# Reading a minibinder interface on an Mce-associated membrane protein

The surface our binder covers has several parts: a helix lined with both polar and nonpolar side chains, a hydrophobic patch built largely from strands and loops, and a stretch near the C-terminus. It belongs to an Mce-associated membrane protein from Pseudonocardia, possibly a single domain of it.

Target sequence: MYADFFRVSQDANAAPTARDWTAELRQLARGQALDAAVLDVQNYASLSARVDGRLGQAPAVDPAVPATNDKVSVLDCLDATGVRVLTADGRQLGDQANQSPRYRYRAEVVRDGDRWWVERAIPAPEEPC

Starting binder, 63 residues: MFFFILKILLDSKLDPKDIEKLVKNFIKYMRKNGKDGFEIFSAFSEEQRKKIYELFYTYLKKQ

This is the structural model for those sequences.
């Protein structure tokens, strides 16, 4: 569930206007995680921009947070090397010169009935990895 | 994800029209998500957060 959510979110940010990404994300996420992923897509679309490149990942169950029958915490290490935000005319937005290229990302995956959902997804860009 | 777009919001080279679009979307997100919505700002300095809040205030005043 988490891997599918992250993949679809990256696909959406790479081509924000290609299709109804909100409908696809609703199959995988809810709560803050859904709203954050939709916000990303909306923001890139509003700027006529897209994300060029793919974030590297190293997800694992967070050993510091005990799993329960209905909640699993994921700790990931994202690698943003070479990832850029580009406008439709190819101009890069934002300044990444002082940003750590690798940083922590935390998610909570919750069970409700027979389904699992990504409920929270919070970047921690000040935590290098 | 979120971190890139927030840094872009602080970029002084953005067209004021683009700034307004981003602020509108963020305010909608923040209103819906409460505490979790504010957690993303932990990545920013107090000065950066002040600038973001000024942008939010300016937008809300126009409403």
């Amino acid at each position: 569930m988490y891997a599918d959510f992250f993949r679809v979110s990256q696909d959406a940010n790479a081509a924000p206007t290609a299709r109804d990404w909100t409908a696809e994300l609703r199959q995988l996420a809810r709560g803050q995680a859904l709203d954050a992923a939709v916000l990303d897509v909306q923001n890139y679309a509003s700027l006529s921009a897209r994300v060029d490149g793919r974030l590297g990942q190293a997800p694992a169950v967070d050993p510091a947070v005990p799993a329960t029958n209905d909640k699993v915490s994921v700790l990931d290490c994202l690698d943003a090397t070479g990832v850029r935000v580009l406008t439709a005319d190819g101009r890069q937005l934002g300044d990444q010169a002082n940003q750590s290229p690798r940083y922590r990302y935390r998610a909570e995956v919750v069970r409700d009935g027979d389904r699992w959902w990504v409920e929270r997804a919070i970047p921690a860009p000040e935590e290098p990895c | 994800m979120f971190f890139f777009i927030l840094k872009i919001l602080l970029d002084s080279k953005l067209d004021p029209k683009d700034i307004e679009k981003l602020v509108k979307n963020f305010i909608k997100y923040m209103r819906k998500n409460g505490k979790d919505g504010f957690e993303i700002f932990s990545a920013f300095s107090e000065e950066q957060r002040k600038k973001i809040y000024e942008l939010f205030y300016t937008y809300l005043k126009k409403q």

The binder's first helix lies against the hydrophobic patch, its second runs along the target helix from Q32 to L47, and its third reaches target R120 and I122. Every structure and binding verdict here comes from computation, and none from experiment. Each mutant is made from the working design, the best so far, and compared with it.

## 1. K21→R + F26→L

Between the working design and K21→R + F26→L, the prediction favors neither. Both swaps lie in helix 2. Arginine still rests against target S46 but lacks the lysine's hydrogen bond to its backbone, and leucine only grazes target L39, where phenylalanine packs. These contacts seem to have some slack. The working design stays.

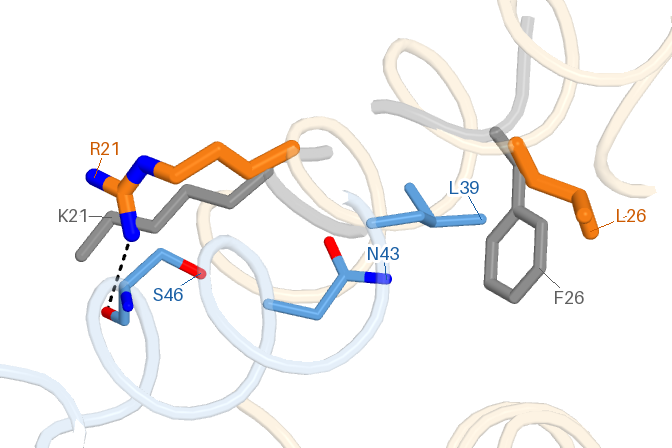
K21→R + F26→L near target L39, N43 and S46, with old side chains gray, new ones orange and target residues blue. Each close-up shows one of several predicted models, with close polar atoms joined by dashes; only those that persist from model to model count as bonds in the text.

## 2. M1→Y + D11→L + Y29→G

Predicted affinity after M1→Y + D11→L + Y29→G stands far below that of the working design. The mutant cannot be placed reliably, so we have no new contacts to read. Originally, binder M1 touches target F6, D11 brushes target G94, and Y29 hydrogen-bonds to target Q32 while covering D35, A36 and L39. Replacing that ring with helix-destabilizing glycine is a plausible cause, but the swaps cannot be separated. All are dropped.

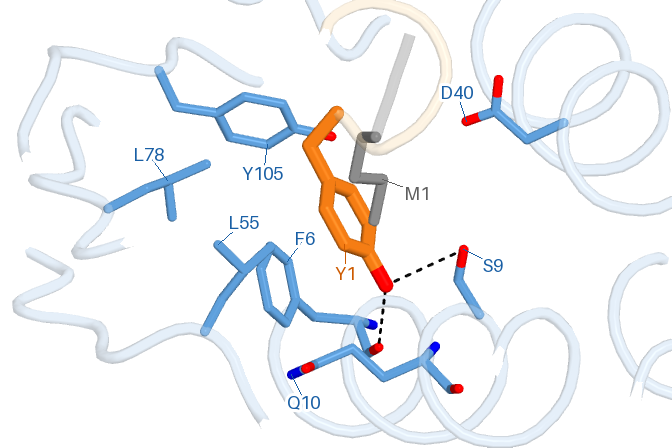
M1→Y with target F6, S9, Q10, D40, L55, L78 and Y105.

## 3. A43→G + F44→H

By the model's reckoning, A43→G + F44→H is a stronger binder than the working design. In the loop after helix 3, alanine's contact with target P125 gives way to a hydrogen bond between the backbones of glycine and target E126. H44 now lies against P125, whereas F44 has no lasting contact. Glycine may let the loop approach more closely, though either swap could contribute. Both are carried forward.

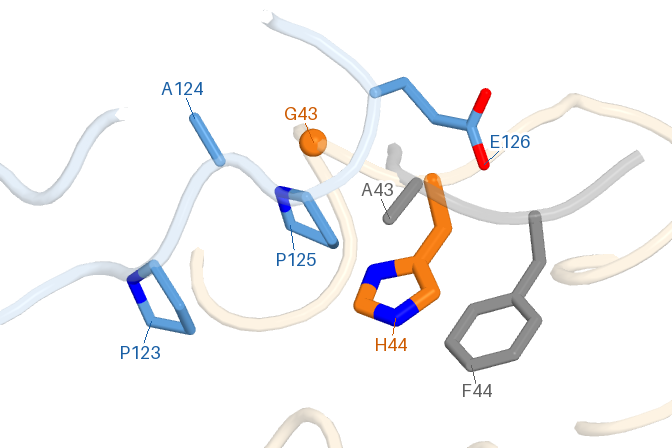
A43→G + F44→H beside target P123, A124, P125 and E126.

## 4. F3→L + I5→V + E39→D

Given F3→L + I5→V + E39→D, the binder is expected to bind much as before. Each side chain shrinks but keeps its partners: L3 meets target Y103 and P125, V5 meets target N43 and Y44, and D39 preserves the salt bridge to target R120. Conserving the chemistry apparently suffices. We keep the working design.

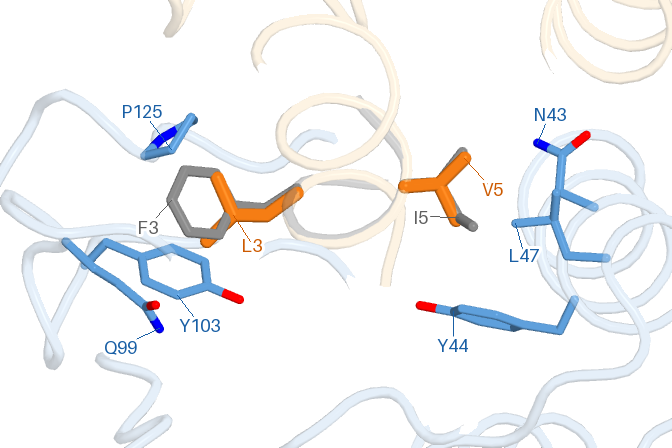
F3→L + I5→V with target N43, Y44, L47, Q99, Y103 and P125.

## 5. K7→R + N25→Q

Of the working design and K7→R + N25→Q, neither is the better predicted binder. In helix 1, arginine turns lysine's glancing contacts into packing on target Q99 and a salt bridge to E126. In helix 2, glutamine keeps the hydrogen bonds to target N43 and S46 and also reaches Q42. Meanwhile binder M1 leaves target S9, and binder K21 leaves S46. Added contacts need not bring a net gain, and neither swap is kept.

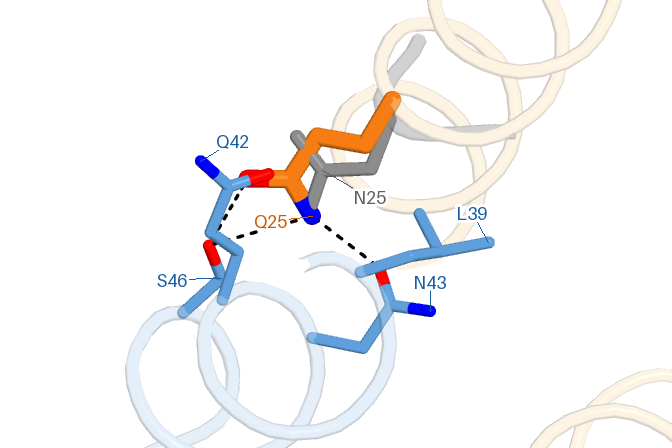
N25→Q facing target L39, Q42, N43 and S46.

## 6. F3→S + L22→I + Y29→E

Modelled affinity after F3→S + L22→I + Y29→E falls below that of the working design. Serine hydrogen-bonds to target Y103 instead of packing against it, and I22 keeps leucine's contacts with target N43 and L47. E29 retains only target L39 from the tyrosine's partners and puts a negative charge beside target D35, whose salt bridge with binder K32 disappears. Repulsion is a likely contributor, although it is not isolated here. The mutant is set aside.

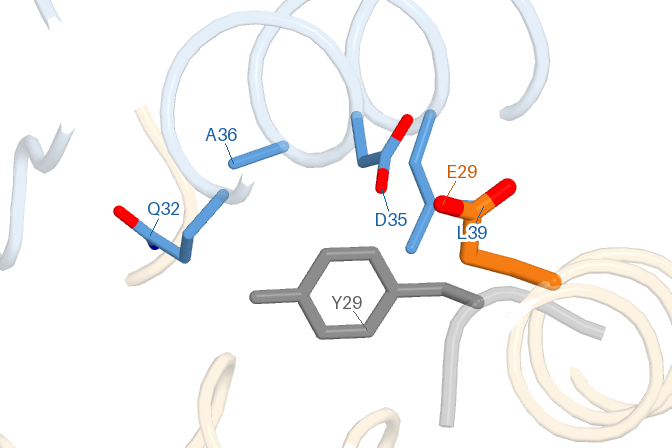
Y29→E beside target Q32, D35, A36 and L39.

## 7. E39→L

The model reckons E39→L a stronger binder than the working design. This helix 3 position trades its salt bridge with target R120 for packing against Q32, R120 and I122. Arginine and glutamine have hydrocarbon stems, so with isoleucine they can offer leucine a nonpolar seat. Covering it is probably worth more than an exposed ion pair. Binder K7 also gains a hydrogen bond to the backbone of target D95. The swap joins the working design.

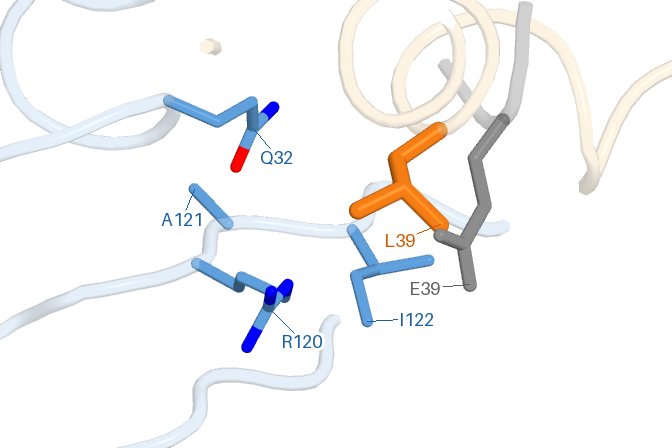
E39→L with target Q32, R120, A121 and I122.

## 8. Q48→N

With Q48→N, the binder is expected to hold the target no differently. The shorter amide in helix 4 still hydrogen-bonds to target E126, so either length seems to serve. The backbone of binder S45 gains a bond to E126, while binder K7 loses its bond to target D95. Glutamine stays.

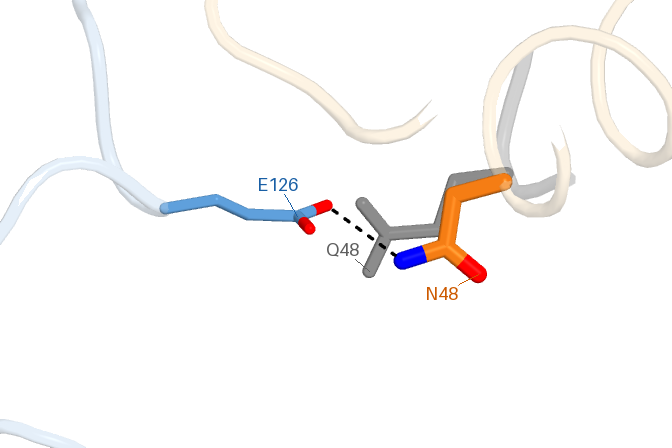
Q48→N next to target E126.

## 9. G43→S

Of the working design and G43→S, the better predicted binder is the working design, by a wide margin. The loop loses its backbone hydrogen bond to target E126, which serine scarcely reaches. Farther away, binder N25 loses its bond to target S46, and binder L39 parts from target Q32. A side chain here may disturb how the whole binder sits. Glycine is retained.

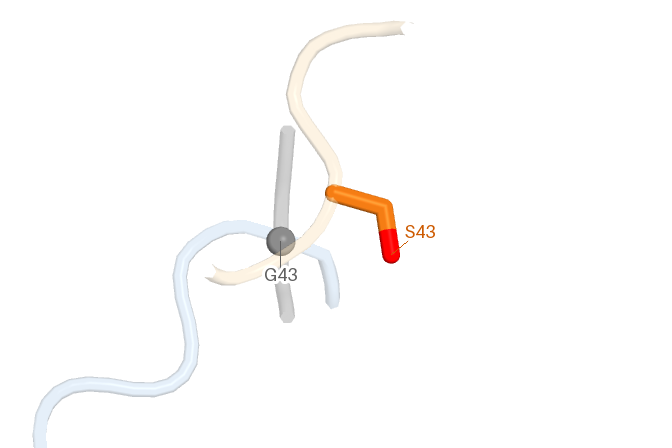
G43→S, with the old binder overlaid on the new pose and no target residue near enough to draw.

## 10. N25→S

Computed affinity after N25→S stands below that of the working design. Serine keeps the hydrogen bond to target N43 but not the one to S46, and several contacts shift near the binder's N-terminus. Asparagine and the glutamine of mutant 5 both bridge N43 and S46, which suggests that serine is too short. We keep asparagine.

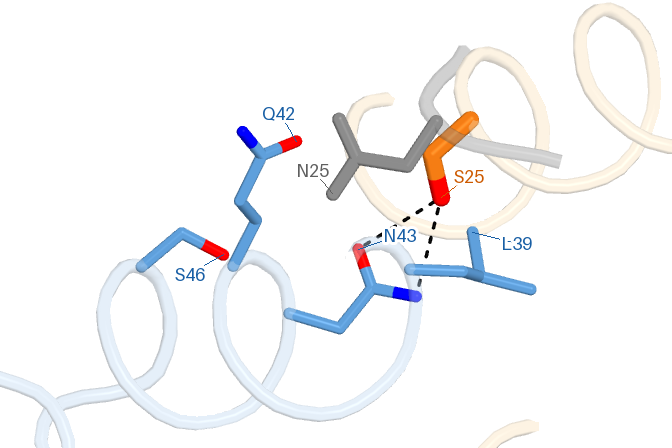
N25→S opposite target L39, Q42, N43 and S46.

## 11. I8→V

By the model's reckoning, I8→V binds about as well as the working design. Valine in helix 1 still nestles against target V85 and L93, though binder F4 loses touch with V85 and binder Q48 loses its bond to target E126. This patch appears to accept either branched hydrophobic residue. Isoleucine remains.

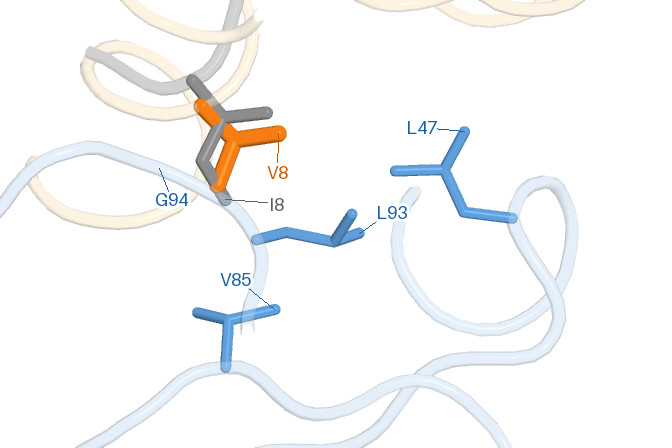
I8→V against target L47, V85, L93 and G94.

## 12. F3→H + D11→Y + S42→K

If the binder is given F3→H + D11→Y + S42→K, it is predicted to bind better. Histidine preserves phenylalanine's packing on target Y103 and P125 and adds a hydrogen bond to Y103, combining what leucine and serine each offer there. Position 11 has no settled contact before or after, and position 42 still just skims target I122. Binder S12 gains a bond to the backbone of target G94, while K7 loses its bond to target D95. Histidine has the clearest chemical case, but the credit belongs to the set, and all three go forward.

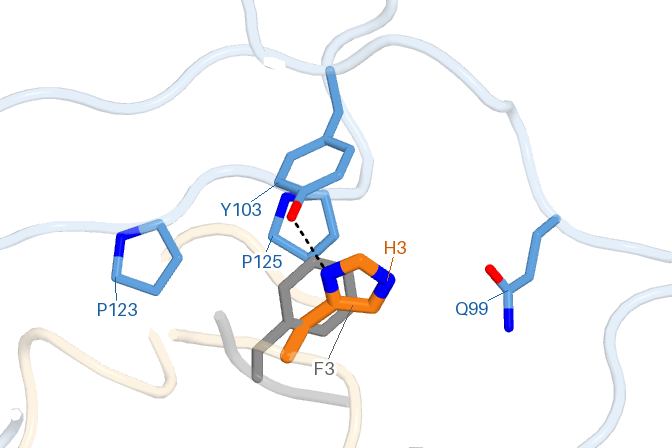
F3→H among target Q99, Y103, P123 and P125.

## 13. K7→N

Of the working design and K7→N, the prediction prefers the mutant. Lysine at this stage only brushes target Q99, whereas asparagine hydrogen-bonds to the backbone of target D95. Binder Y11, one helical turn along, now settles onto target D95 and N98. Lysine makes that same bond in some earlier designs, so the shorter amide may hold it more steadily or leave room for the tyrosine. The swap is adopted.

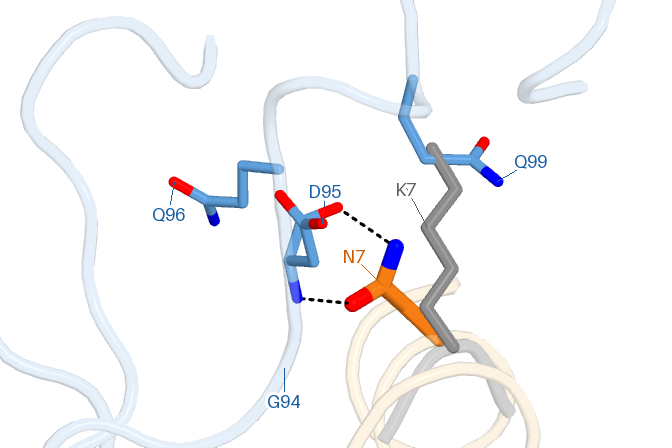
K7→N near target G94, D95, Q96 and Q99.

## 14. I5→V

Predicted affinity after I5→V is about level with that of the working design. As in mutant 4, valine keeps isoleucine's contacts with target N43 and Y44, so the extra carbon seems dispensable. New contacts at the binder's N-terminus, including a bond from the F2 backbone to target Y103, bring no evident benefit. The working design is unchanged.

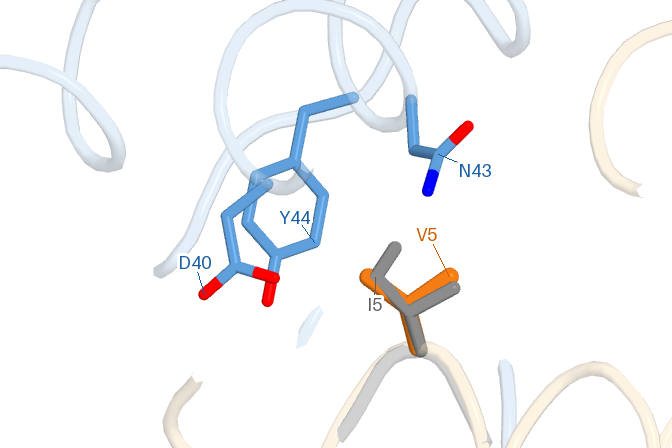
I5→V beside target D40, N43 and Y44.

## 15. K28→D + G43→S

The model rates K28→D + G43→S a far weaker binder than the working design. Position 28, in helix 2, has no stable target contact with either charge. Serine packs against target P125 and E126, but glycine's backbone bond to E126 is gone, as is the bond from binder N25 to target S46. Given mutant 9, serine could account for the drop by itself. Both swaps are discarded.

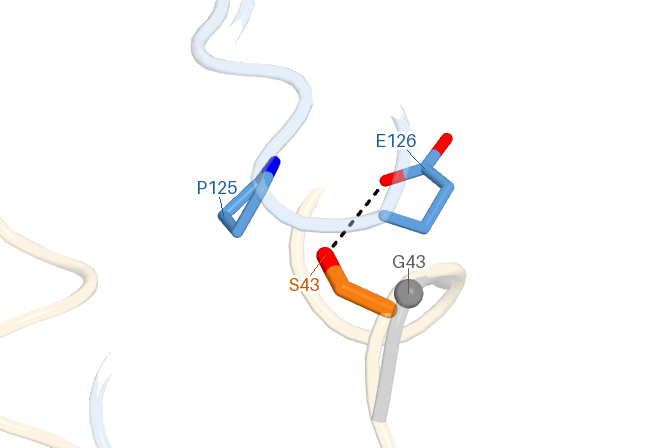
G43→S at target P125 and E126, with the old binder overlaid on the new pose.

## 16. K35→Y

Given K35→Y, the binder is predicted to bind worse. Neither side chain at this helix 3 position makes a lasting contact with the target, so direct contacts do not explain the result. Nearby, binder N33 loses its bond to the backbone of target Q32, and binder L39 loses its packing on Q32, hinting at an indirect shift. Lysine stays.

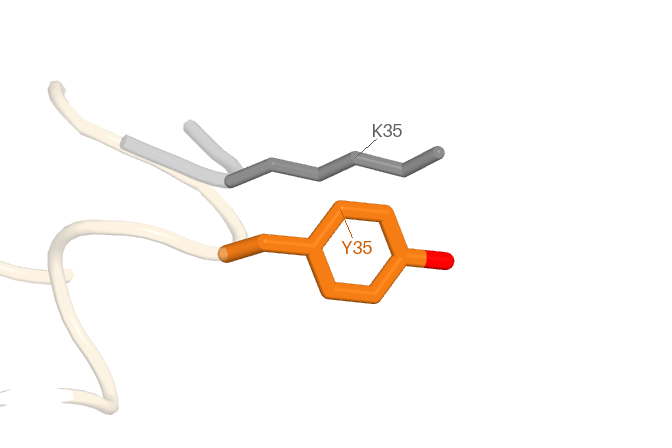
K35→Y, with no target residue near enough to draw.

## 17. G43→S

Between the present working design and G43→S alone, the prediction strongly favors the working design. Serine again touches target P125 and E126 without the backbone hydrogen bond, and binder D36 loses its packing on target R120. That missing bond is common to every serine mutant here, suggesting that the loop needs glycine's small size or backbone freedom. The swap is not kept.

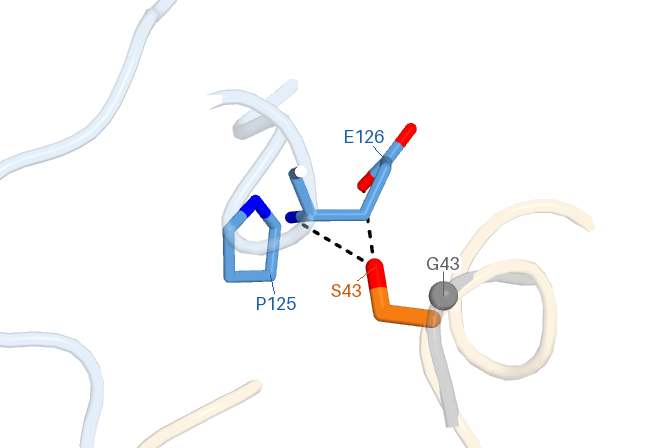
G43→S beside target P125 and E126, with the old binder superimposed on the new pose.

## What this target wants from a binder

The best design overall is that of mutant 13, carrying F3→H + K7→N + D11→Y + E39→L + S42→K + A43→G + F44→H. It is predicted to bind far better than the starting binder, and its interface is modelled with confidence.

Final binder: MFHFILNILLYSKLDPKDIEKLVKNFIKYMRKNGKDGFLIFKGHSEEQRKKIYELFYTYLKKQ

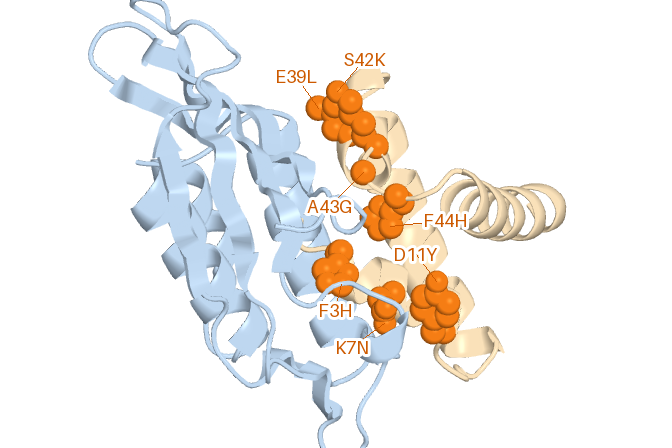
The final complex, with the target pale blue, the binder pale orange and side chains that differ from the start as orange spheres.

Along helix 1, the predictions favor hydrophobic packing with polar edges. Binder F4, never swapped, sits among target V51, L55, A80, V83 and V85, while positions 5 and 8 accept isoleucine or valine. Asparagine at 7 bonds to the backbone of target D95, with binder Y11 packed alongside. Histidine at 3 suits target Y103 and P125, though it arrives with other swaps.

Along helix 2, they favor an amide at 25 long enough to bridge target N43 and S46. Binder Y29 and K32 complement the surface around target D35; mutants with glycine or glutamate at 29 fare worse, though each carries other changes.

In helix 3 and the following loop, they favor leucine over glutamate at 39, against target Q32, R120 and I122, with binder D36 supplying a salt bridge to R120. The clearest preference is for glycine at 43, bonded backbone to backbone with target E126, while binder H44 covers target P125. The predictions argue against serine at 43 or 25, against tyrosine at 35 and, more tentatively, against a negative charge facing target D35.